Design review of an antibody Fv against a YfiR family protein

The target is a YfiR family protein from Methylococcales.

Target sequence: MRLLSTFDRLKPRLIALILAIGLGLDTSAASTANSEQAITVAFLYNFLKFTEWPEGTITGDLMLCVTNSAVFGEELDAISGRLAQNKTVHIKHIELGENTRECQLLFLPREEKPVRVREWLKNTASTTTLTVSNMGEFLDMGGMIVLIDDNSRLQFEVNLERVKSSGLRLSAQLLKIARDVRGKQ

Starting Fv, numbered sequentially along each chain: VH: EVQLVESGGGLVKPGGSLRLSCAASGFTFSSYWMSWVRQTPEKRLEWVATINNDGSEKYFPDSVQGRFTISRDNAKNSLYLQMNSLRAEDTAVYYCARSVQSTLTTLISSWGQGTTVTVSS VL: DIVMTQTPLSLSVTPGQPASISCKSSQSLPDLLGLYPVNWYLQKPGQSPQLLIYLATFRLSGVPDRFSGSGSGTDFTLKISRVEAEDVGVYYCLQGLQYPLTFGGGTKVEIK

Folding the sequences together gives this model.
């Protein structure tokens, strides 16, 4: 009843947790997480489904690597453990300087500094990692797929020359729905 | 936390007009498409209007086209629905909603608590 | 316009038992690489609708894993593997392919 009179007022998170448990059904508004991120996760899943990696480069799960987990919160749970190409999607949180060779897809959020994004792209240049970002200049920096927000429409564009140069192939079905494909004949 | 608070509902006679407002907070309002969805007394959900992030694109179903206008003020984080020539069938709870437009789907994600509009003689 | 038809109109379910809700579109919804633009909402008593499932099969973060979505073409299903008291309310599907956006008529789920 008077929880504040029983507990130290310096522990608002504990009291809020107790109240949230009692009102947990009413706090469902917090689960209306960033719907842009939810749709972004669906795009990433499709990129995993419709990219072909060179033979012998996938030795287990399909590894989706993301930098700094604050970008997605829990939205990646929608695809963690899902099948893509009969392989389980596994989420890996990765920091600059870690080995990227196990990553089938590396997502670089727009919140990353451009200098760090260039370093990530340098580190993946000789690998078979599909690079994806929502930073608007990403393709000009040497990235492969950019999620764009043109007039707040979530779409994607592809640098097909960069994709091919890494030994990757994207399905014709995926390319058909891209907003733009650089290096298409 | 995304919050959407509707206001401006009330009782109005057929042929009358009413302006609904929605105050948005907890997100970058100017980066999102916004929608109005209404719930009839029979508990049917009906999409009513959508406006893009800068107000240059607006969409309506035939049932309200020409009678309703959607607008936004990004400086005030506010969405508006101007309803003219109201009919009894416009009686509903009107929800303000945040929308995401994409190649994959239009997604109506976050909803306000609603404001009630009653059109009767 | 795309008409979304939900069945059944109501369900009365013993707690812990499964529930299944069907949503059928009046025309085939084109898959966009295996993703269908059908979204599912729950409106609990006295609350506004809340998103549960998007793109037919994606569970929104925070939604319990007893909820699942499936379907293709014209036929879409929301399943609740074990219904709990907090799952009571009206469920709606929505097609997000094209304007006008259209909802199904709703399915009321109750505990018996």
């Amino acid at each position: 009843m008077r929880l504040l009179s029983t507990f130290d007022r310096l522990k608002p998170r504990l009291i809020a947790l107790i109240l949230a448990i009692g009102l947990g059904l009413d706090t469902s508004a917090a689960s209306t997480a960033n719907s842009e991120q939810a749709i972004t996760v669906a795009f990433l899943y499709n990129f995993l489904k419709f990219t072909e990696w060179p033979e012998g480069t996938i030795t287990g799960d399909l590894m989706l690597c993301v930098t700094n987990s604050a970008v997605f919160g829990e939205e990646l749970d929608a695809i963690s453990g899902r099948l893509a190409q009969n392989k389980t999607v596994h989420i890996k949180h990765i920091e600059l300087g870690e080995n990227t060779r196990e990553c089938q897809l590396l997502f670089l959020p727009r919140e990353e500094k451009p200098v760090r994004v260039r370093e990530w792209l340098k580190n993946t240049a000789s690998t078979t990692t599909l690079t994806v970002s929502n930073m608007g200049e990403f393709l000009d920096m040497g990235g492969m797929i950019v999620l764009i927000d043109d007039n707040s429409r979530l779409q994607f564009e592809v640098n097909l020359e960069r994709v091919k140069s890494s030994g990757l192939r994207l399905s014709a079905q995926l390319l058909k729905i891209a907003r733009d494909v650089r290096g298409k004949q | 936390e995304v919050q959407l608070v509707e206001s401006g509902g009330g009782l109005v006679k057929p042929g009358g007009s009413l302006r609904l407002s929605c105050a948005a907070s907890g997100f970058t309002f100017s980066s999102y498409w916004m929608s109005w969805v209404r719930q009839t007394p029979e508990k049917r959900l009906e999409w009513v209007a959508t406006i893009n992030n800068d107000g240059s694109e607006k969409y309506f179903p035939d049932s309200v086209q020409g009678r309703f206008t959607i607008s936004r003020d990004n400086a005030k984080n506010s969405l508006y629905l101007q309803m003219n020539s109201l009919r009894a069938e416009d009686t509903a709870v009107y929800y303000c909603a945040r929308s995401v437009q994409s190649t994959l789907t239009t997604l109506i994600s976050s909803w306000g608590q609603g404001t009630t509009v009653t059109v009767s003689s | 316009d795309i008409v979304m038809t939900q069945t059944p109109l109501s369900l009365s379910v013993t707690p812990g038992q499964p529930a299944s809700i069907s949503c059928k579109s009046s025309q085939s919804l084109p898959d966009l690489l295996g993703l269908y633009p059908v979204n599912w909402y729950l409106q609990k008593p006295g609350q506004s609708p809340q998103l549960l499932i998007y793109l037919a099969t994606f569970r929104l973060s925070g939604v319990p894993d007893r909820f699942s979505g499936s379907g293709s073409g014209t036929d879409f299903t929301l399943k609740i593997s074990r219904v709990e008291a907090e799952d009571v309310g009206v469920y709606y599907c929505l097609q997000g392919l094209q304007y006008p956006l259209t909802f199904g008529g709703g399915t009321k789920v109750e505990i018996k």

Every structure and every verdict on binding here is a computed prediction, and none is a laboratory measurement.

The first trial combines VH S31T, S102R and S110T with VL L35V, and it scores far below the starting design, which remains the baseline. No reliable pose emerges. In the baseline, VH Ser102 of CDR-H3 rests on target Leu154, between two residues that hydrogen-bond to the Leu154 backbone, so a long, charged arginine may be hard to fit. VL Leu35 touches target Asn46, VH Ser31 bonds through its backbone to target Ser152, and VH Ser110 is peripheral. No single swap can be blamed.

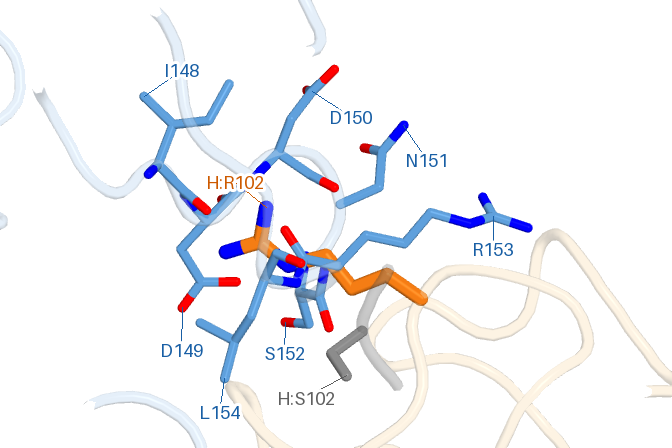
VH S102R laid onto the baseline pose near target Arg153 and Leu154, with the old side chain gray, the new one orange and the target blue. Dashes in these pictures mark polar contacts in a single prediction; some don't hold up in repeat predictions, and the text doesn't count them.

VH L107E with VL R59I lands far below the baseline, without a dependable pose. VH Leu107 had packed against Ile39 on a target helix, while VL Arg59 only grazed target Ala78. Putting a carboxylate against a hydrophobic side chain is the likelier cost, though it is not tested alone.

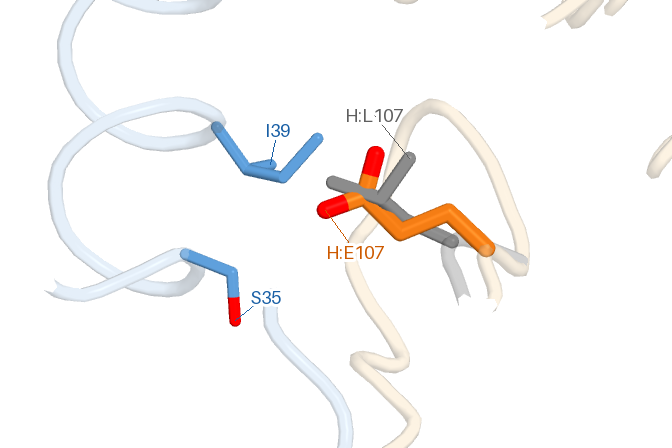
VH L107E laid onto the baseline pose beside target Ser35 and Ile39.

Two CDR-L2 swaps, VL T57L and F58Q, together score far below the baseline. VL Thr57 made two hydrogen bonds to target Arg82, and leucine hardly reaches it. VL Phe58 covered target Ala42, Tyr45 and Ile79, whereas glutamine offers only a hydrogen bond to Arg82. VH Leu104 also leaves target Ala42. One polar contact seems a poor exchange for a ring on a hydrophobic patch.

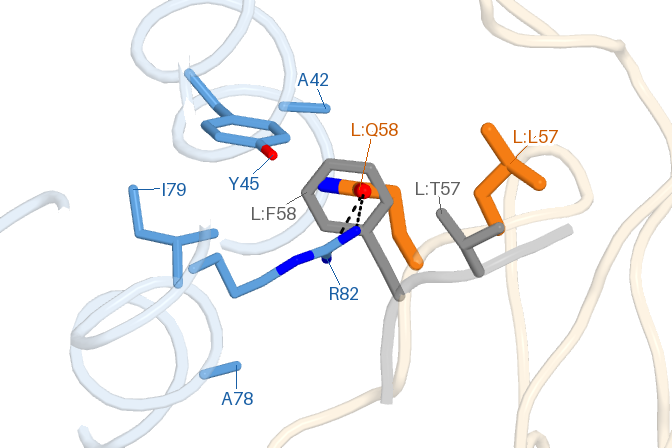
VL F58Q and T57L with target Ala42, Tyr45, Ala78, Ile79 and Arg82.

With VH E57D, S102H and S109T plus VL Y54S, the score falls far below the baseline. The model cannot place this variant with confidence. Aspartate shortens the reach of VH Glu57, which paired with target Arg153, and serine removes the framework ring of VL Tyr54 from target Ala38 and Ile39. Histidine adds bulk beside target Leu154, and threonine adds a branch where VH Ser109 bonded to target Ser35. Any of these could contribute.

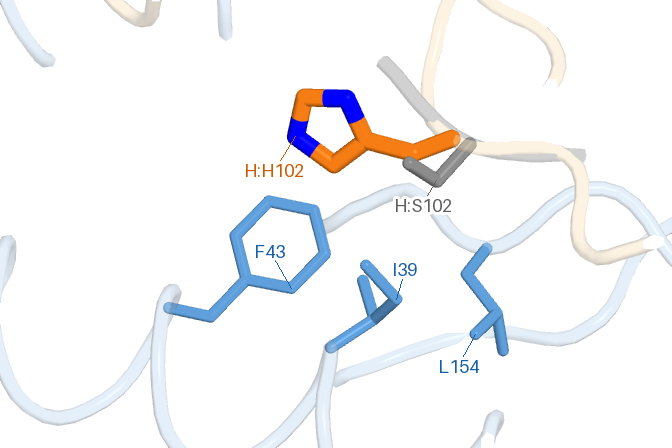
VH S102H laid onto the baseline pose among target Ile39, Phe43 and Leu154.

VL L60F, tried alone, scores above the baseline and replaces it. The CDR-L2 leucine only brushed target Ser31 and Ala38, but phenylalanine lies against target Ala33, Ser35 and Ala38, where a loop runs into the helix. These small side chains probably leave room for a broad ring. Nearby, VL Phe58 gains target Ala78, and the VL Gly62 backbone bonds to target Glu74.

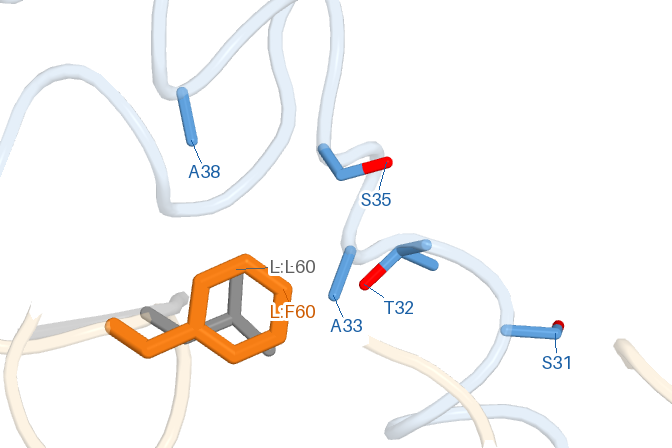
VL L60F with target Ser31, Thr32, Ala33, Ser35 and Ala38.

VL T57S scores level with the baseline and is not kept. The pose shifts, yet serine preserves both hydrogen bonds to target Arg82, suggesting that the threonine methyl contributes little.

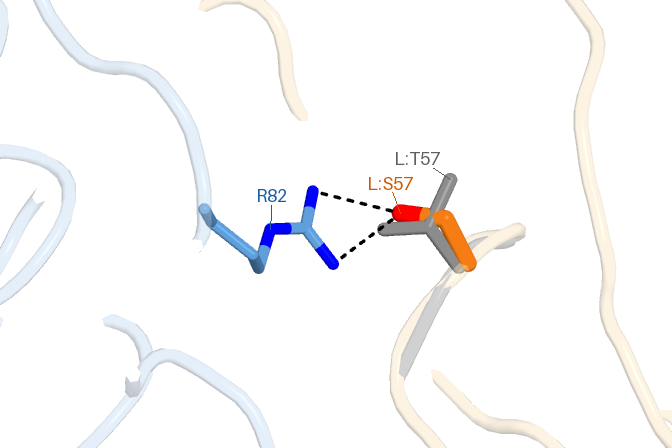
VL T57S beside target Arg82, with the old binder laid onto the new pose.

Pairing VH Y32H with VL S61L leaves the score about the same, so the baseline stands. The CDR-H1 position stays marginal with either ring. VL Leu61 settles on target Ala33 and Glu74, which serine only skimmed, but VL Phe58 loses target Ala78 and VL Gly62 loses its bond to Glu74. The gains and losses may cancel.

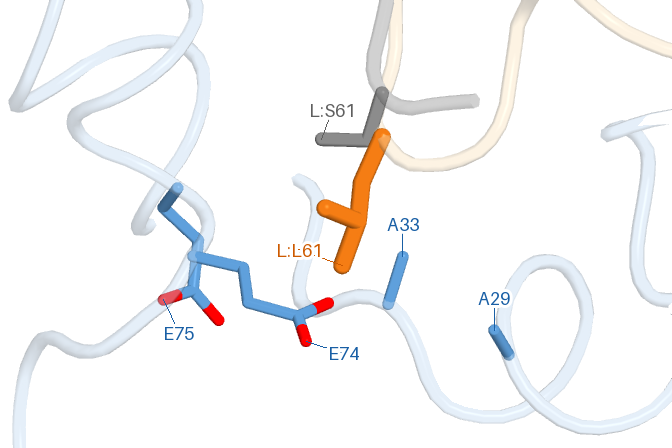
VL S61L with target Ala29, Ala33, Glu74 and Glu75.

VH S109D ties with the baseline and is set aside. Aspartate keeps this CDR-H3 position's hydrogen bond to target Ser35 and adds some packing. Either small polar residue appears to serve.

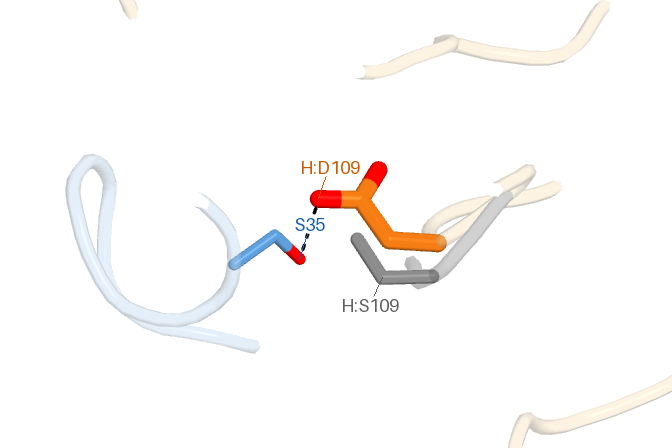
VH S109D beside target Ser35.

A run of CDR-H3 swaps, VH V100H, Q101F, S102I and T103Y, scores far below the baseline. No trustworthy pose remains. VH Val100 sat on target Ser35 and Glu36, while VH Gln101 and Thr103 paired backbone to backbone with target Leu154 on either side of VH Ser102. Such strand pairing needs a close approach, which larger side chains throughout may prevent.

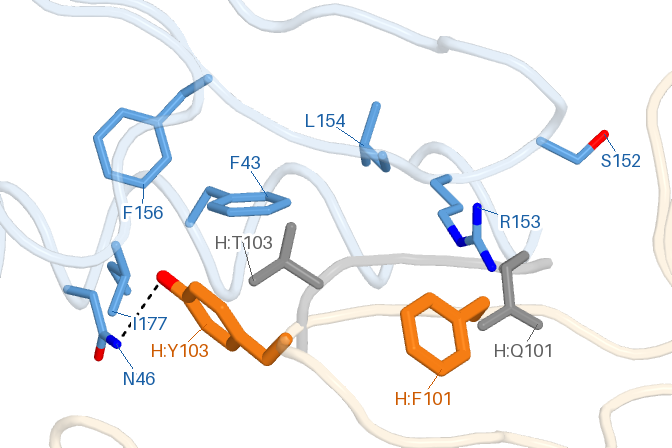
VH T103Y and Q101F near target Phe43, Arg153, Leu154 and Ile177.

VH T103V and L107F with VL T57I and F60K come in below the baseline. VH Val103 keeps the backbone pairing and adds target Phe43 and Ile177, and VH Phe107 still covers target Ile39. VL Ile57 retains only the backbone bond to target Arg82, packing against it in place of the other. VL Lys60 abandons the ring's site for a salt bridge with target Glu75. The pose moves, breaking the VH Glu57 salt bridge to target Arg153 and the VH Trp33 bond to target Ser152. The new contacts apparently do not repay these losses.

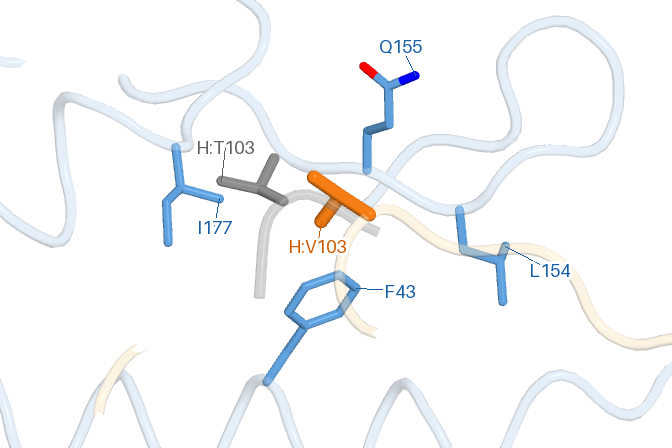
VH T103V with target Phe43, Leu154, Gln155 and Ile177.

The combination of VH R98Y with VL L33I, Y54W and F60I scores far below the baseline. VH position 98 stays peripheral. In CDR-L1, VL Ile33 keeps leucine's contacts with target Asn46, Phe50, Leu174 and Ile177 but drops Gln173. VL Trp54 extends to target Ala42 while giving up tyrosine's bond to the target Ala38 backbone, and VL Ile60 finds no lasting contact. In the shifted pose, VH Leu107 leaves target Ile39. Losing the VL Phe60 ring plausibly explains part of the drop.

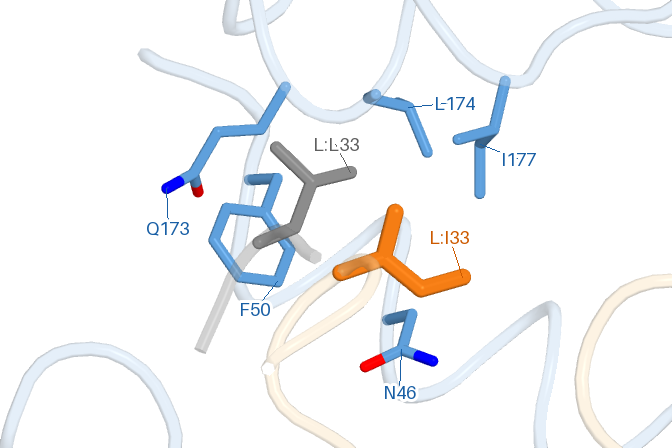
VL L33I with target Asn46, Phe50, Gln173, Leu174 and Ile177.

VL L32I and L55E together put the design far below the baseline. Isoleucine moves from a glancing contact with target Asn46 to packing on target Ile177. Glutamate loses the light touch that VL Leu55 had on target Ile39 and Ala42. These small differences do not explain so large a fall, although a charge near that hydrophobic helix face may be costly.

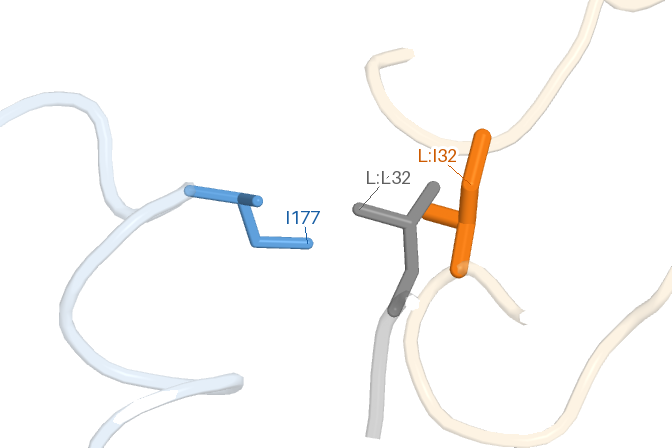
VL L32I beside target Ile177.

VH Q101E with VL G34E scores above the baseline, and both swaps are carried forward. VH Glu101 keeps the backbone pairing with target Leu154 and the packing on target Arg153, whose positive charge may suit it, though no salt bridge appears. In CDR-L1, glycine scarcely met target Lys49, whereas glutamate forms a salt bridge with it and packs on Lys49 and Phe50. VL Phe58 lets go of target Ala78. The new charge pair is the most visible gain, but neither swap is tested separately.

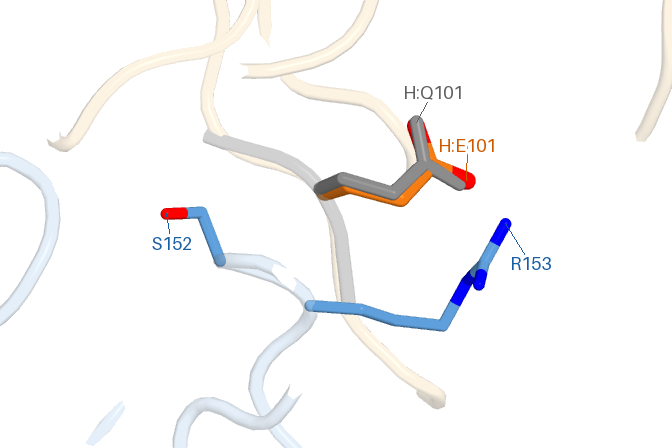
VH Q101E with target Ser152 and Arg153.

For VH D54N with VL L32Q, the score is essentially unchanged and the baseline holds. The pose shifts, but the two positions still only graze target Asn151 and Asn46, respectively, and so probably have little to offer directly.

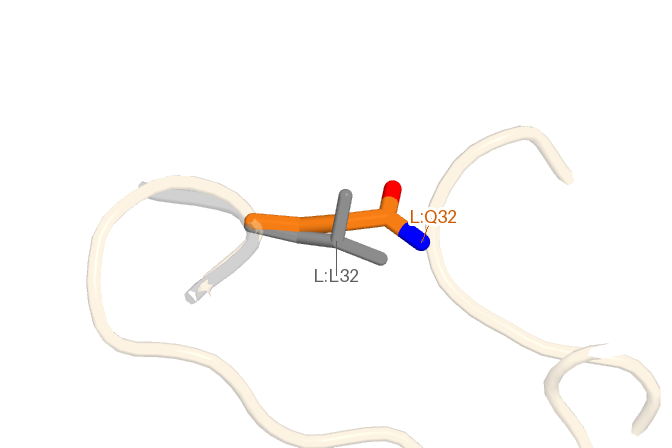
VL L32Q, with no target residue close enough to be drawn.

On its own, VH D54N matches the baseline and is not adopted. This CDR-H2 residue stays at the fringe of target Asn151 despite a shift in pose, so its charge seems unimportant.

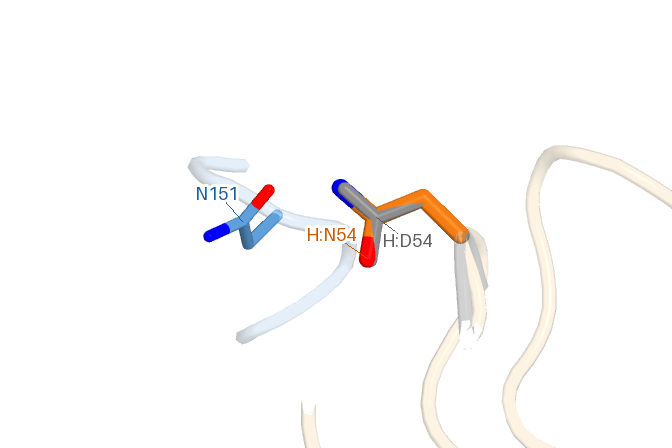
VH D54N beside target Asn151, with the old binder laid onto the new pose.

VH D54N and S109D, joined by VL L32Q and T57K, score above the baseline, and all four are kept. VH Asp109 bonds to and packs on target Ser35, while VH Asn54 and VL Gln32 remain marginal. VL Lys57 bonds to target Arg82 through its backbone, but brings a positive charge close to target Lys49 and Arg82, which would normally be unfavorable. As the pose shifts, VL Leu35 gains target Ala42 and Tyr45, and VL Phe58 trades Ala42 for Ala78. VL Tyr54 loses target Ile39 and its bond to Ala38. The other three swaps were neutral earlier, which points toward the lysine or the combination, perhaps acting through this repacking.

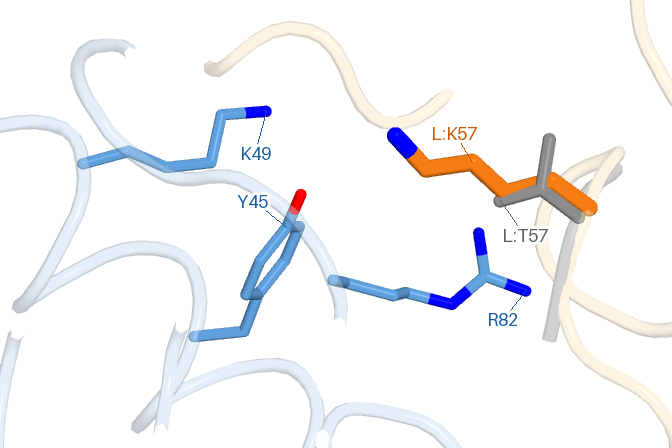
VL T57K with target Tyr45, Lys49 and Arg82.

That design is the best overall and scores far above the start, with a confidently predicted interface. It carries VH D54N, Q101E and S109D, and VL L32Q, G34E, T57K and L60F.

Final sequence: VH: EVQLVESGGGLVKPGGSLRLSCAASGFTFSSYWMSWVRQTPEKRLEWVATINNNGSEKYFPDSVQGRFTISRDNAKNSLYLQMNSLRAEDTAVYYCARSVESTLTTLIDSWGQGTTVTVSS VL: DIVMTQTPLSLSVTPGQPASISCKSSQSLPDQLELYPVNWYLQKPGQSPQLLIYLAKFRFSGVPDRFSGSGSGTDFTLKISRVEAEDVGVYYCLQGLQYPLTFGGGTKVEIK

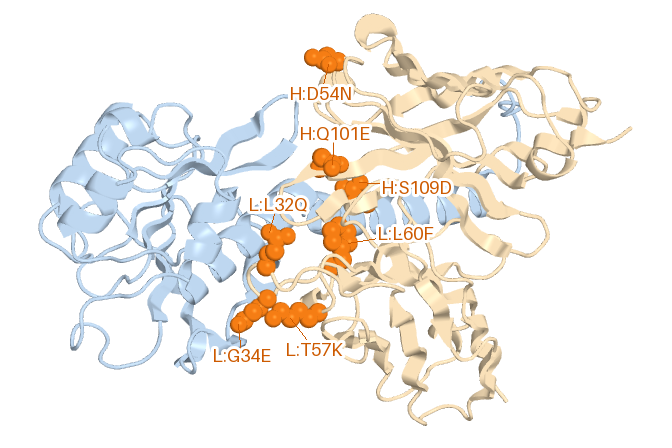
The final complex, with the target pale blue, the binder pale orange and the side chains that differ from the start as orange spheres.

The predictions favor a binder that pairs CDR-H3 with the target strand at Leu154, through the backbones of VH Glu101 and Thr103, with a small serine between them. VH Trp33 and Asn53 cover the neighboring target Asn151 and Ser152, and VH Glu57 supplies an acid for target Arg153. The target's helices call for hydrophobic side chains: VH Leu104 on Ala42 and Phe43, VH Leu107 on Ile39, and VL Leu33 among Phe50, Leu174 and Ile177. Aromatic rings suit VL 54 near target Ala38, VL 58 over target Tyr45 and Ile79, and VL 60 near target Ser35, the only position where a lone swap improves the score. An acid at VL 34 complements target Lys49, and serine or aspartate at VH 109 serves target Ser35.

The predictions argue against enlarging VH 100 to 103 wholesale, placing acids at VH 107 or VL 55, and giving up the rings at VL 54, 58 or 60. These cautions all come from combined swaps, so they mark likely risks without establishing the cost of any one residue.